User: The target is Major capsid protein 1 from Alphatristromavirus.

Target sequence: MSVVTTRARIAETLTEKHTLGIEKVVATDSWRVGITSREKKLERINISAEISRRIQDEAIAYARNKGIPYLPGINGIAWKLLRLKWLGYTDQINVVMRTVPAEWRDFLTQIMENTQMESMYSELRKVRV

Starting minibinder sequence: MSDEEKYEKYKEEFREDLKEVIEYIKENNLEDFKDIKKVIAYLFEELAPEHAWKLDLNDKLEIVKEVSKEKGLDEDIKINILEAIVELM

A model of the two together, with the target as the first chain:
């Protein structure tokens, strides 16, 4: 991808969004409620890193217990599924599951049904806009 | 190509696309989280959707830290990029 093409597409997208959002501009969000304070952003980043570490630990254990090689990228797929479940997008979950190697589908189901994962993901999402 | 080689290719593609996104942010003096999130959403939704769901989150965050250091990016802008990635996950 050429540098010029990428930047032009970004500029076009943001120009359209900025035009539509200009009437909604108020004081910057960071000062109003502290929702976007540096400390809270870092806390959410840390929670997400912990979720990711737990998914990776579970995936390593799963691969060892099944006697199969670890699947690079399974962490990212698990994240996508957690988001789709949070949003209630069942059809999209089914589409993603069909693209996953069959031997890893039970792992992903386990992650989506894990109450601790659900609690941590819900905690991550409770931060208001 | 092996799964490991494909994964490393995804990381390199994400890094290069992120460099372009960060240059756009710098050129346009974007500082607000709302604006940075839109640019990061564009990266994930239009430019590199494979990167959006196949890379491990911690790999994405580390690449952001590395490129931000290379580009001399302000700490608060870096944190906004990191948070935007987390928000979209």
């Amino acid at each position: 991808m050429s540098v010029v093409t990428t930047r032009a597409r970004i500029a076009e997208t943001l120009t359209e969004k900025h035009t539509l959002g200009i009437e909604k501009v108020v004081a910057t969000d960071s000062w109003r409620v502290g929702i976007t304070s540096r400390e809270k952003k870092l806390e959410r980043i840390n929670i997400s890193a912990e979720i990711s570490r737990r998914i990776q630990d579970e995936a390593i254990a799963y691969a060892r217990n099944k006697g199969i090689p670890y699947l690079p990228g399974i962490n990212g797929i698990a994240w996508k599924l957690l988001r789709l479940k949070w949003l209630g997008y069942t059809d999209q979950i089914n589409v993603v599951m069909r693209t996953v190697p069959a031997e890893w589908r039970d792992f992903l189901t386990q992650i989506m049904e894990n109450t601790q994962m659900e609690s941590m993901y819900s905690e991550l999402r409770k931060v208001r806009v | 190509m092996s799964d490991e080689e494909k994964y490393e290719k995804y990381k390199e593609e994400f890094r290069e696309d992120l460099k372009e996104v960060i240059e756009y942010i710098k050129e346009n003096n974007l500082e607000d989280f709302k604006d940075i999130k839109k640019v990061i959403a564009y990266l994930f939704e239009e430019l590199a959707p494979e990167h959006a769901w196949k890379l491990d989150l911690n790999d994405k965050l580390e690449i952001v830290k590395e490129v931000s250091k290379e580009k001399g990016l302000d700490e608060d802008i870096k944190i906004n990029i990191l948070e935007a990635i987390v928000e979209l996950m």

Reply: Every structure and outcome here comes from computational prediction, with nothing measured in an assay.

User: The first step combines E27→Y and L55→K. Is that a predicted upgrade over the starting binder?

Reply: No, it's a large predicted downgrade, so the starting design remains the current lead. E27, in helix 1, forms a salt bridge with target R7, which tyrosine cannot reproduce. Loop residue L55 only grazes target G76. The variant cannot be placed reliably on the target, and either substitution could be responsible.

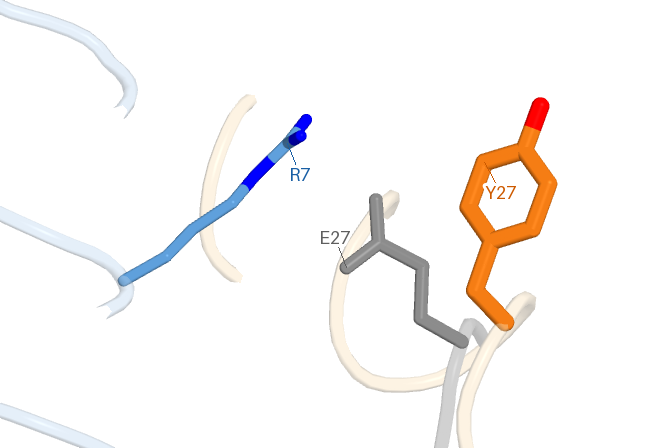
E27→Y near target R7, overlaid on the earlier pose, with the old side chain gray, the new one orange and target residues blue. Throughout, dashed lines are the polar contacts of just the one model drawn; the text counts only contacts that most of the models share.

User: Does K38→V raise, lower or preserve predicted binding?

Reply: It raises predicted binding and becomes the current lead. In binder helix 3, lysine has no consistent partner, whereas valine rests against target V25. That small hydrophobic contact may outweigh two losses elsewhere: binder W53's backbone hydrogen bond to target I77, and binder M89's contact with target W79.

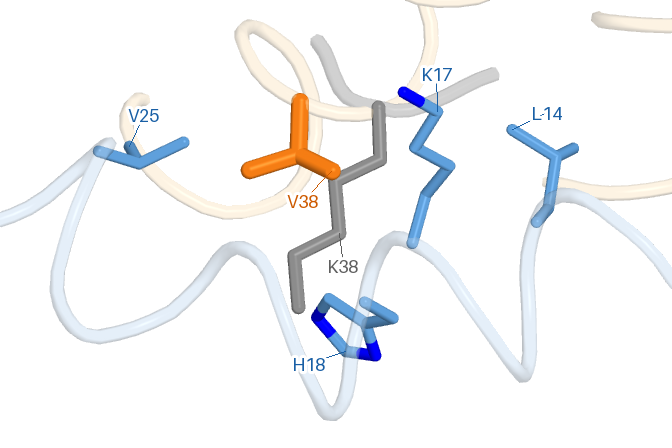
K38→V with target L14, K17, H18 and V25.

User: What's the verdict on V21→A with E87→D?

Reply: Unfavorable: predicted binding is weaker, and neither is kept. Helix 1 position 21 goes from no stable contact to brushing target I10. In helix 5, E87 lies against target W31 and hydrogen-bonds through the backbone to target R83. The shorter aspartate trades these for a salt bridge to target R44 and a backbone bond to R125, while staying near the like-charged D29. With gains as well as losses, the contacts don't clearly explain the drop.

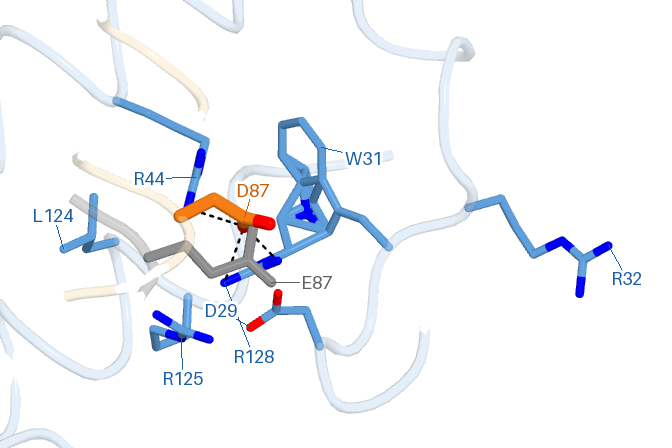
E87→D with target D29, W31, R44 and R125.

User: Is L61→E predicted to strengthen or weaken binding?

Reply: It's predicted to weaken it greatly. L61, in helix 4, lightly touches target I45 and A49; glutamate skims I45 and S48. Nearby, binder N58 loses its packing and hydrogen bond with target A49. An unpaired charge probably fits poorly beside this largely nonpolar patch.

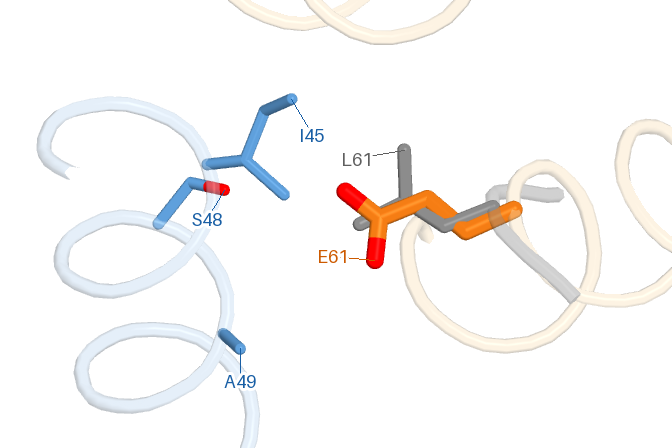
L61→E with target I45, S48 and A49.

User: I'm considering ordering K34→I. Should I expect better or worse binding than the current lead?

Reply: Much worse, by prediction. K34, in helix 2, has no regular partner, and isoleucine only just reaches target R32 and V33. The binder shifts, bringing its L43 against target L14 and its E46 against target T13, while its E87 loses the backbone bond to target R83. These changes don't readily account for so large a drop.

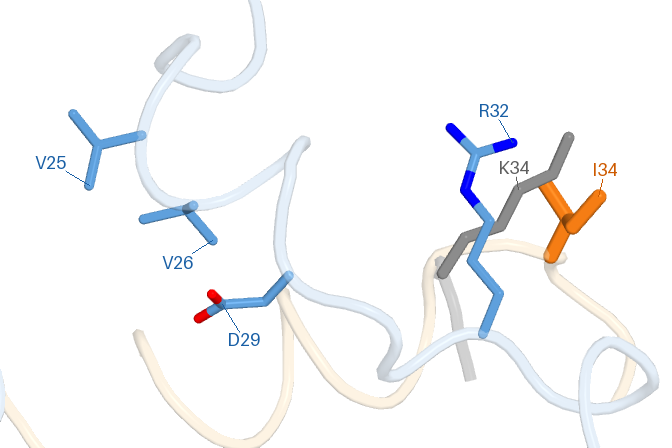
K34→I with target V25, V26, D29 and R32.

User: Is E83→A an upgrade over the current lead?

Reply: No, it's a steep predicted downgrade. From helix 5, E83 forms salt bridges with target R32 and R44 and leans on target K41. Alanine has neither the charge nor the reach for that, and no dependable binding pose emerges. The glutamate appears to anchor the helix to this basic patch.

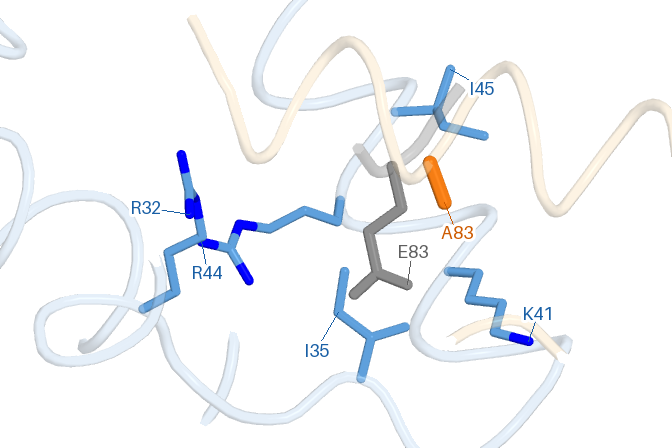
E83→A with target R32, K41 and R44.

User: What do I79→Q and V86→Q together do to binding?

Reply: They sharply lower predicted binding. Both sit in helix 5, where I79 nestles against target R38, K41 and L42, and V86 against target I45 and S48. With the glutamines, the binder's placement is uncertain. Polar amides plausibly spoil this hydrophobic packing, though the two effects cannot be separated.

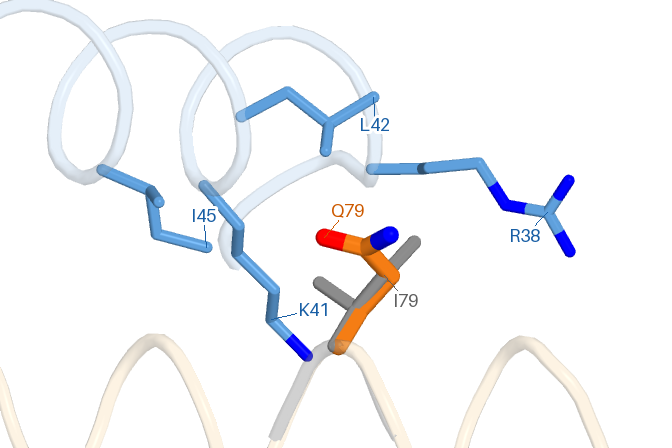
I79→Q overlaid on the earlier pose, with target R38, K41, L42 and I45.

User: How does the verdict go for E83→I?

Reply: Unfavorable: predicted binding is far weaker. Isoleucine offers more nonpolar bulk than alanine, but it cannot form the salt bridges to target R32 and R44 either, and again no credible pose results. Bulk alone seems unable to replace the charge.

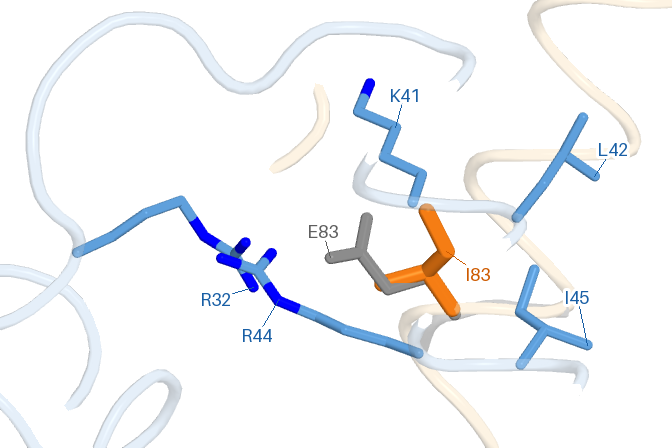
E83→I overlaid on the earlier pose, with target R32, K41 and R44.

User: Would E75→R with L88→E strengthen or weaken binding?

Reply: The pair is predicted to weaken it severely. They lie toward opposite ends of helix 5: E75 rests on target R38, and L88 makes a backbone hydrogen bond to target R83. The variant has no trustworthy pose. Setting arginine against arginine could cause repulsion, but replacing the leucine may matter too.

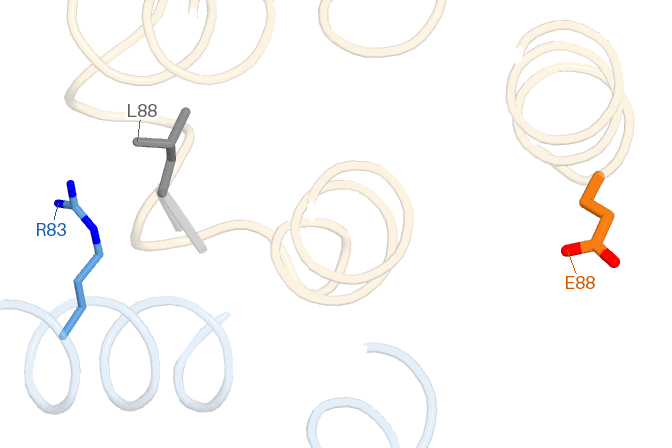
L88→E overlaid on the earlier pose, with target R83.

User: If I order E83→K, is it likely to bind better or worse than the current lead?

Reply: Far worse, according to the prediction. Lysine touches target K41 and I45, but the salt bridges vanish and its positive charge sits near target R44. Binder W53 also leaves target I77, and binder E87 loses its backbone bond to target R83. Alanine, isoleucine and lysine all lack negative charge, the likely common cause of their results.

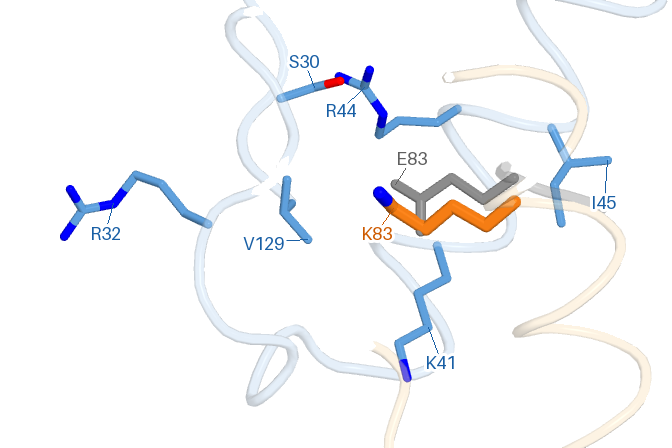
E83→K with target R32, K41, R44 and I45.

User: Is I36→E with E50→Q an upgrade?

Reply: Yes, it's a predicted upgrade, and both join V38 in the current lead. Neither helix 3 position has a lasting target contact beforehand. E36 now forms a salt bridge with target K41, while Q50 stays unengaged. The pose moves, and binder Y42 comes off target T13. The new charge pair is a plausible cause, although this step doesn't isolate it.

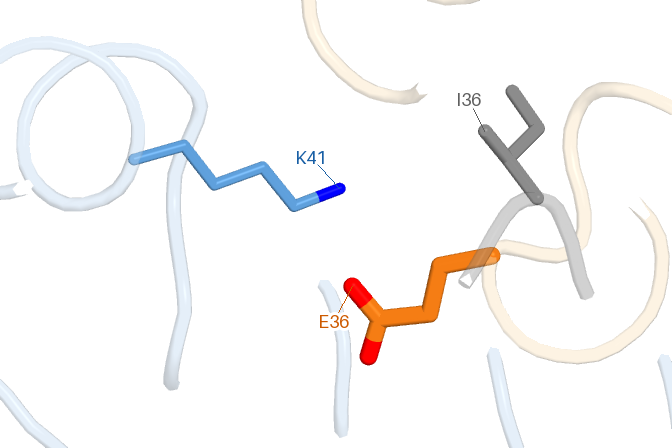
I36→E with target K41.

User: Does K26→I raise, lower or preserve binding?

Reply: It preserves predicted binding, with about the same result, and isn't carried forward. Neither lysine nor isoleucine at this helix 1 position engages the target consistently, which probably explains the indifference.

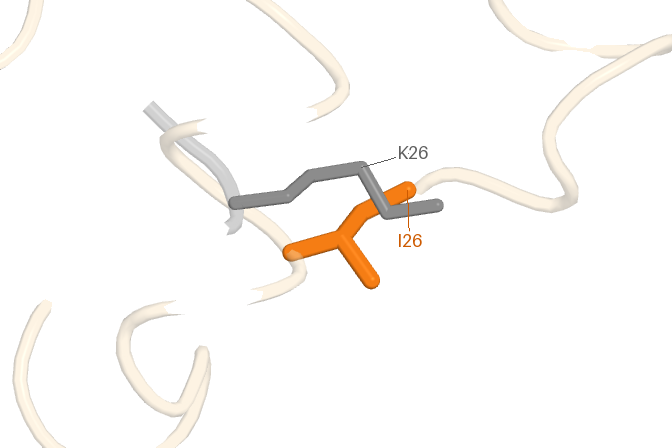
K26→I, with no target residue close enough to draw.

User: What's the binding verdict on V38→S plus L57→Y?

Reply: Unfavorable: weaker binding is predicted. In the current lead, V38 no longer has a firm target contact, and serine makes none. L57, in helix 4, fits against target S48, S52 and W79, with a backbone bond to N75; tyrosine retains only S52. The binder shifts, and its D3, N58 and V86 lose contacts with target P72, A49 and W79, respectively. The ring may be too bulky here, though serine could also contribute.

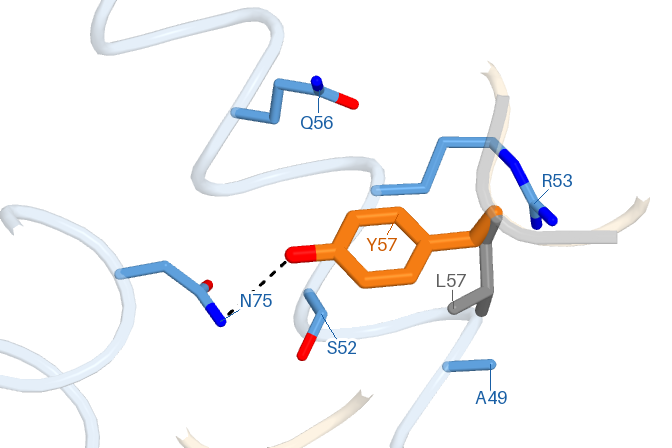
L57→Y with target A49, S52 and N75, showing the old binder overlaid on the new pose.

User: Is Y7→L with L55→H predicted to strengthen or weaken binding?

Reply: It's predicted to weaken it drastically. Y7, in helix 1, lies over the target's loop at P72 and G73, while L55 scarcely meets target G76. The variant finds no convincing pose. Losing the flat ring may matter, but both variants that replace L55 fare this badly, so that leucine might instead be supporting the binder's own loop.

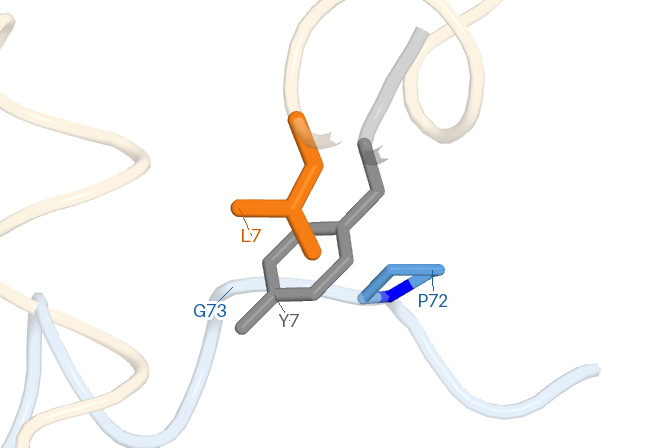
Y7→L overlaid on the earlier pose, with target P72 and G73.

User: Suppose I order F44→Y. Would it bind better or worse than the current lead?

Reply: Better; predicted binding improves, and it becomes the current lead. In helix 3, phenylalanine has no persistent target contact, but tyrosine settles against target I22. The pose adjusts, and binder E36 gains packing against target K41, while binder V86 loses a backbone bond to target W79. The added hydroxyl has no evident hydrogen-bond partner on the target, so the benefit may come from better seating of the helix.

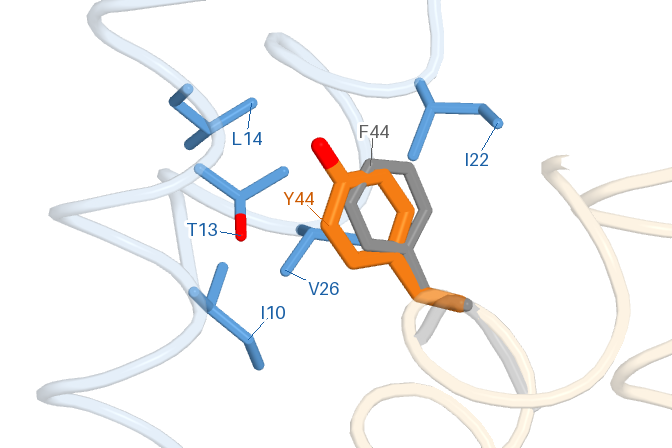
F44→Y with target L14, I22 and V26, showing the old binder overlaid on the new pose.

User: Is E75→W with E87→Q an upgrade?

Reply: No, it's a major predicted downgrade. Tryptophan keeps position 75 against target R38 and adds L42. However, E87's salt bridges to target R44 and R125 and its backbone bond to R83 give way to a glutamine resting on target W79. As the pose shifts, binder I79 leaves target R38 and binder E83 stops packing against target K41. Removing two acids from helix 5 probably suits this basic surface poorly, though their shares are unknown.

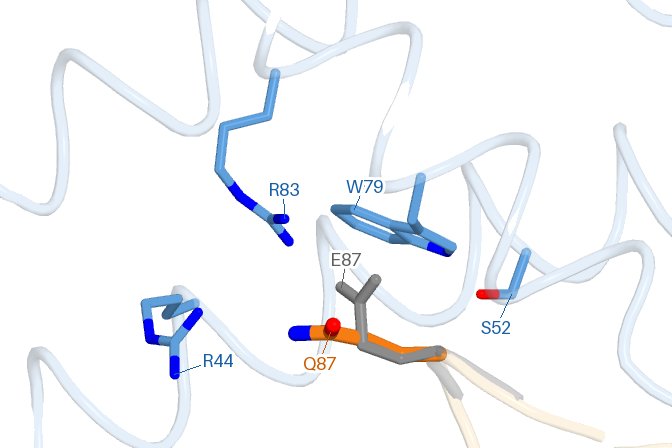
E87→Q with target R44, W79 and R83, showing the old binder overlaid on the new pose.

User: Does E36→W raise, lower or preserve binding?

Reply: It lowers predicted binding substantially. E36 hydrogen-bonds to target T36, including its backbone, and both packs and forms a salt bridge with target K41. Tryptophan holds none of these. The repositioned binder gains salt bridges from its E45 and E46 to target K17 and R9, but loses the one from its E87 to target R125. Since neither isoleucine nor tryptophan engages here, glutamate's charge and hydrogen bonding seem to be what this site rewards.

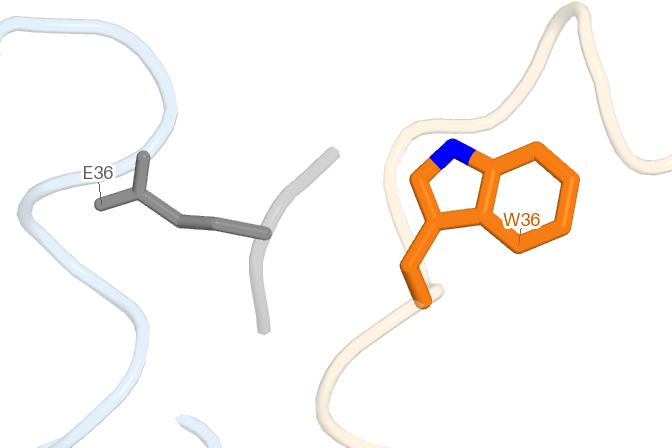
E36→W, showing the old binder overlaid on the new pose, with no target residue close enough to draw.

User: Which design is best overall?

Reply: The one carrying I36→E, K38→V, F44→Y and E50→Q, all in helix 3. It is predicted to bind far better than the start, with a confidently modelled interface.

Its sequence is: MSDEEKYEKYKEEFREDLKEVIEYIKENNLEDFKDEKVVIAYLYEELAPQHAWKLDLNDKLEIVKEVSKEKGLDEDIKINILEAIVELM

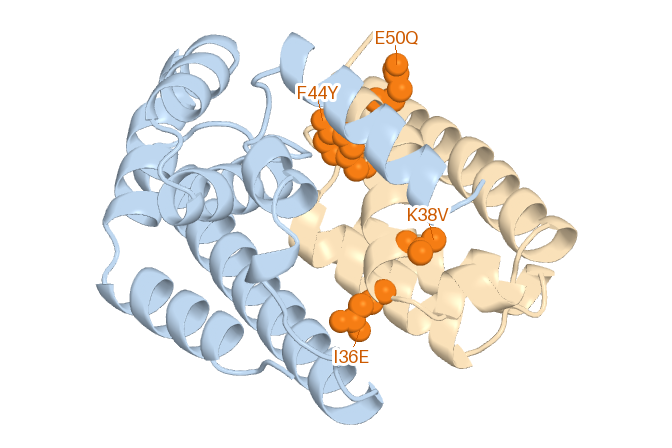
The final complex, with the target pale blue, the binder pale orange and side chains that differ from the start as orange spheres.

User: What does this target want from a binder?

Reply: The predictions favor acids facing its basic patch: binder E83 toward target R44 and E36 toward target K41 and T36, each backed by single substitutions. Binder D76 and E87 add salt bridges to target R38 and to R44 and R125, respectively, though the evidence that they are needed is less direct.

They also favor nonpolar packing, with binder I79, L82 and V86 along the target helix bearing L42 and I45, L57 against target W79, and leucine at 61. Aromatic rings sit well at binder 44, against target I22, and apparently at 7, over target P72. Valine is preferred to lysine at binder 38, although its contact doesn't persist.

In the binder, the predictions argue against removing the negative charge at 36 or 83, adding one at 61, or putting isoleucine at 34. More tentatively, because these changes come in pairs, avoid polar residues at 79 and 86, a bulky ring at 57, and replacing L55 or E75.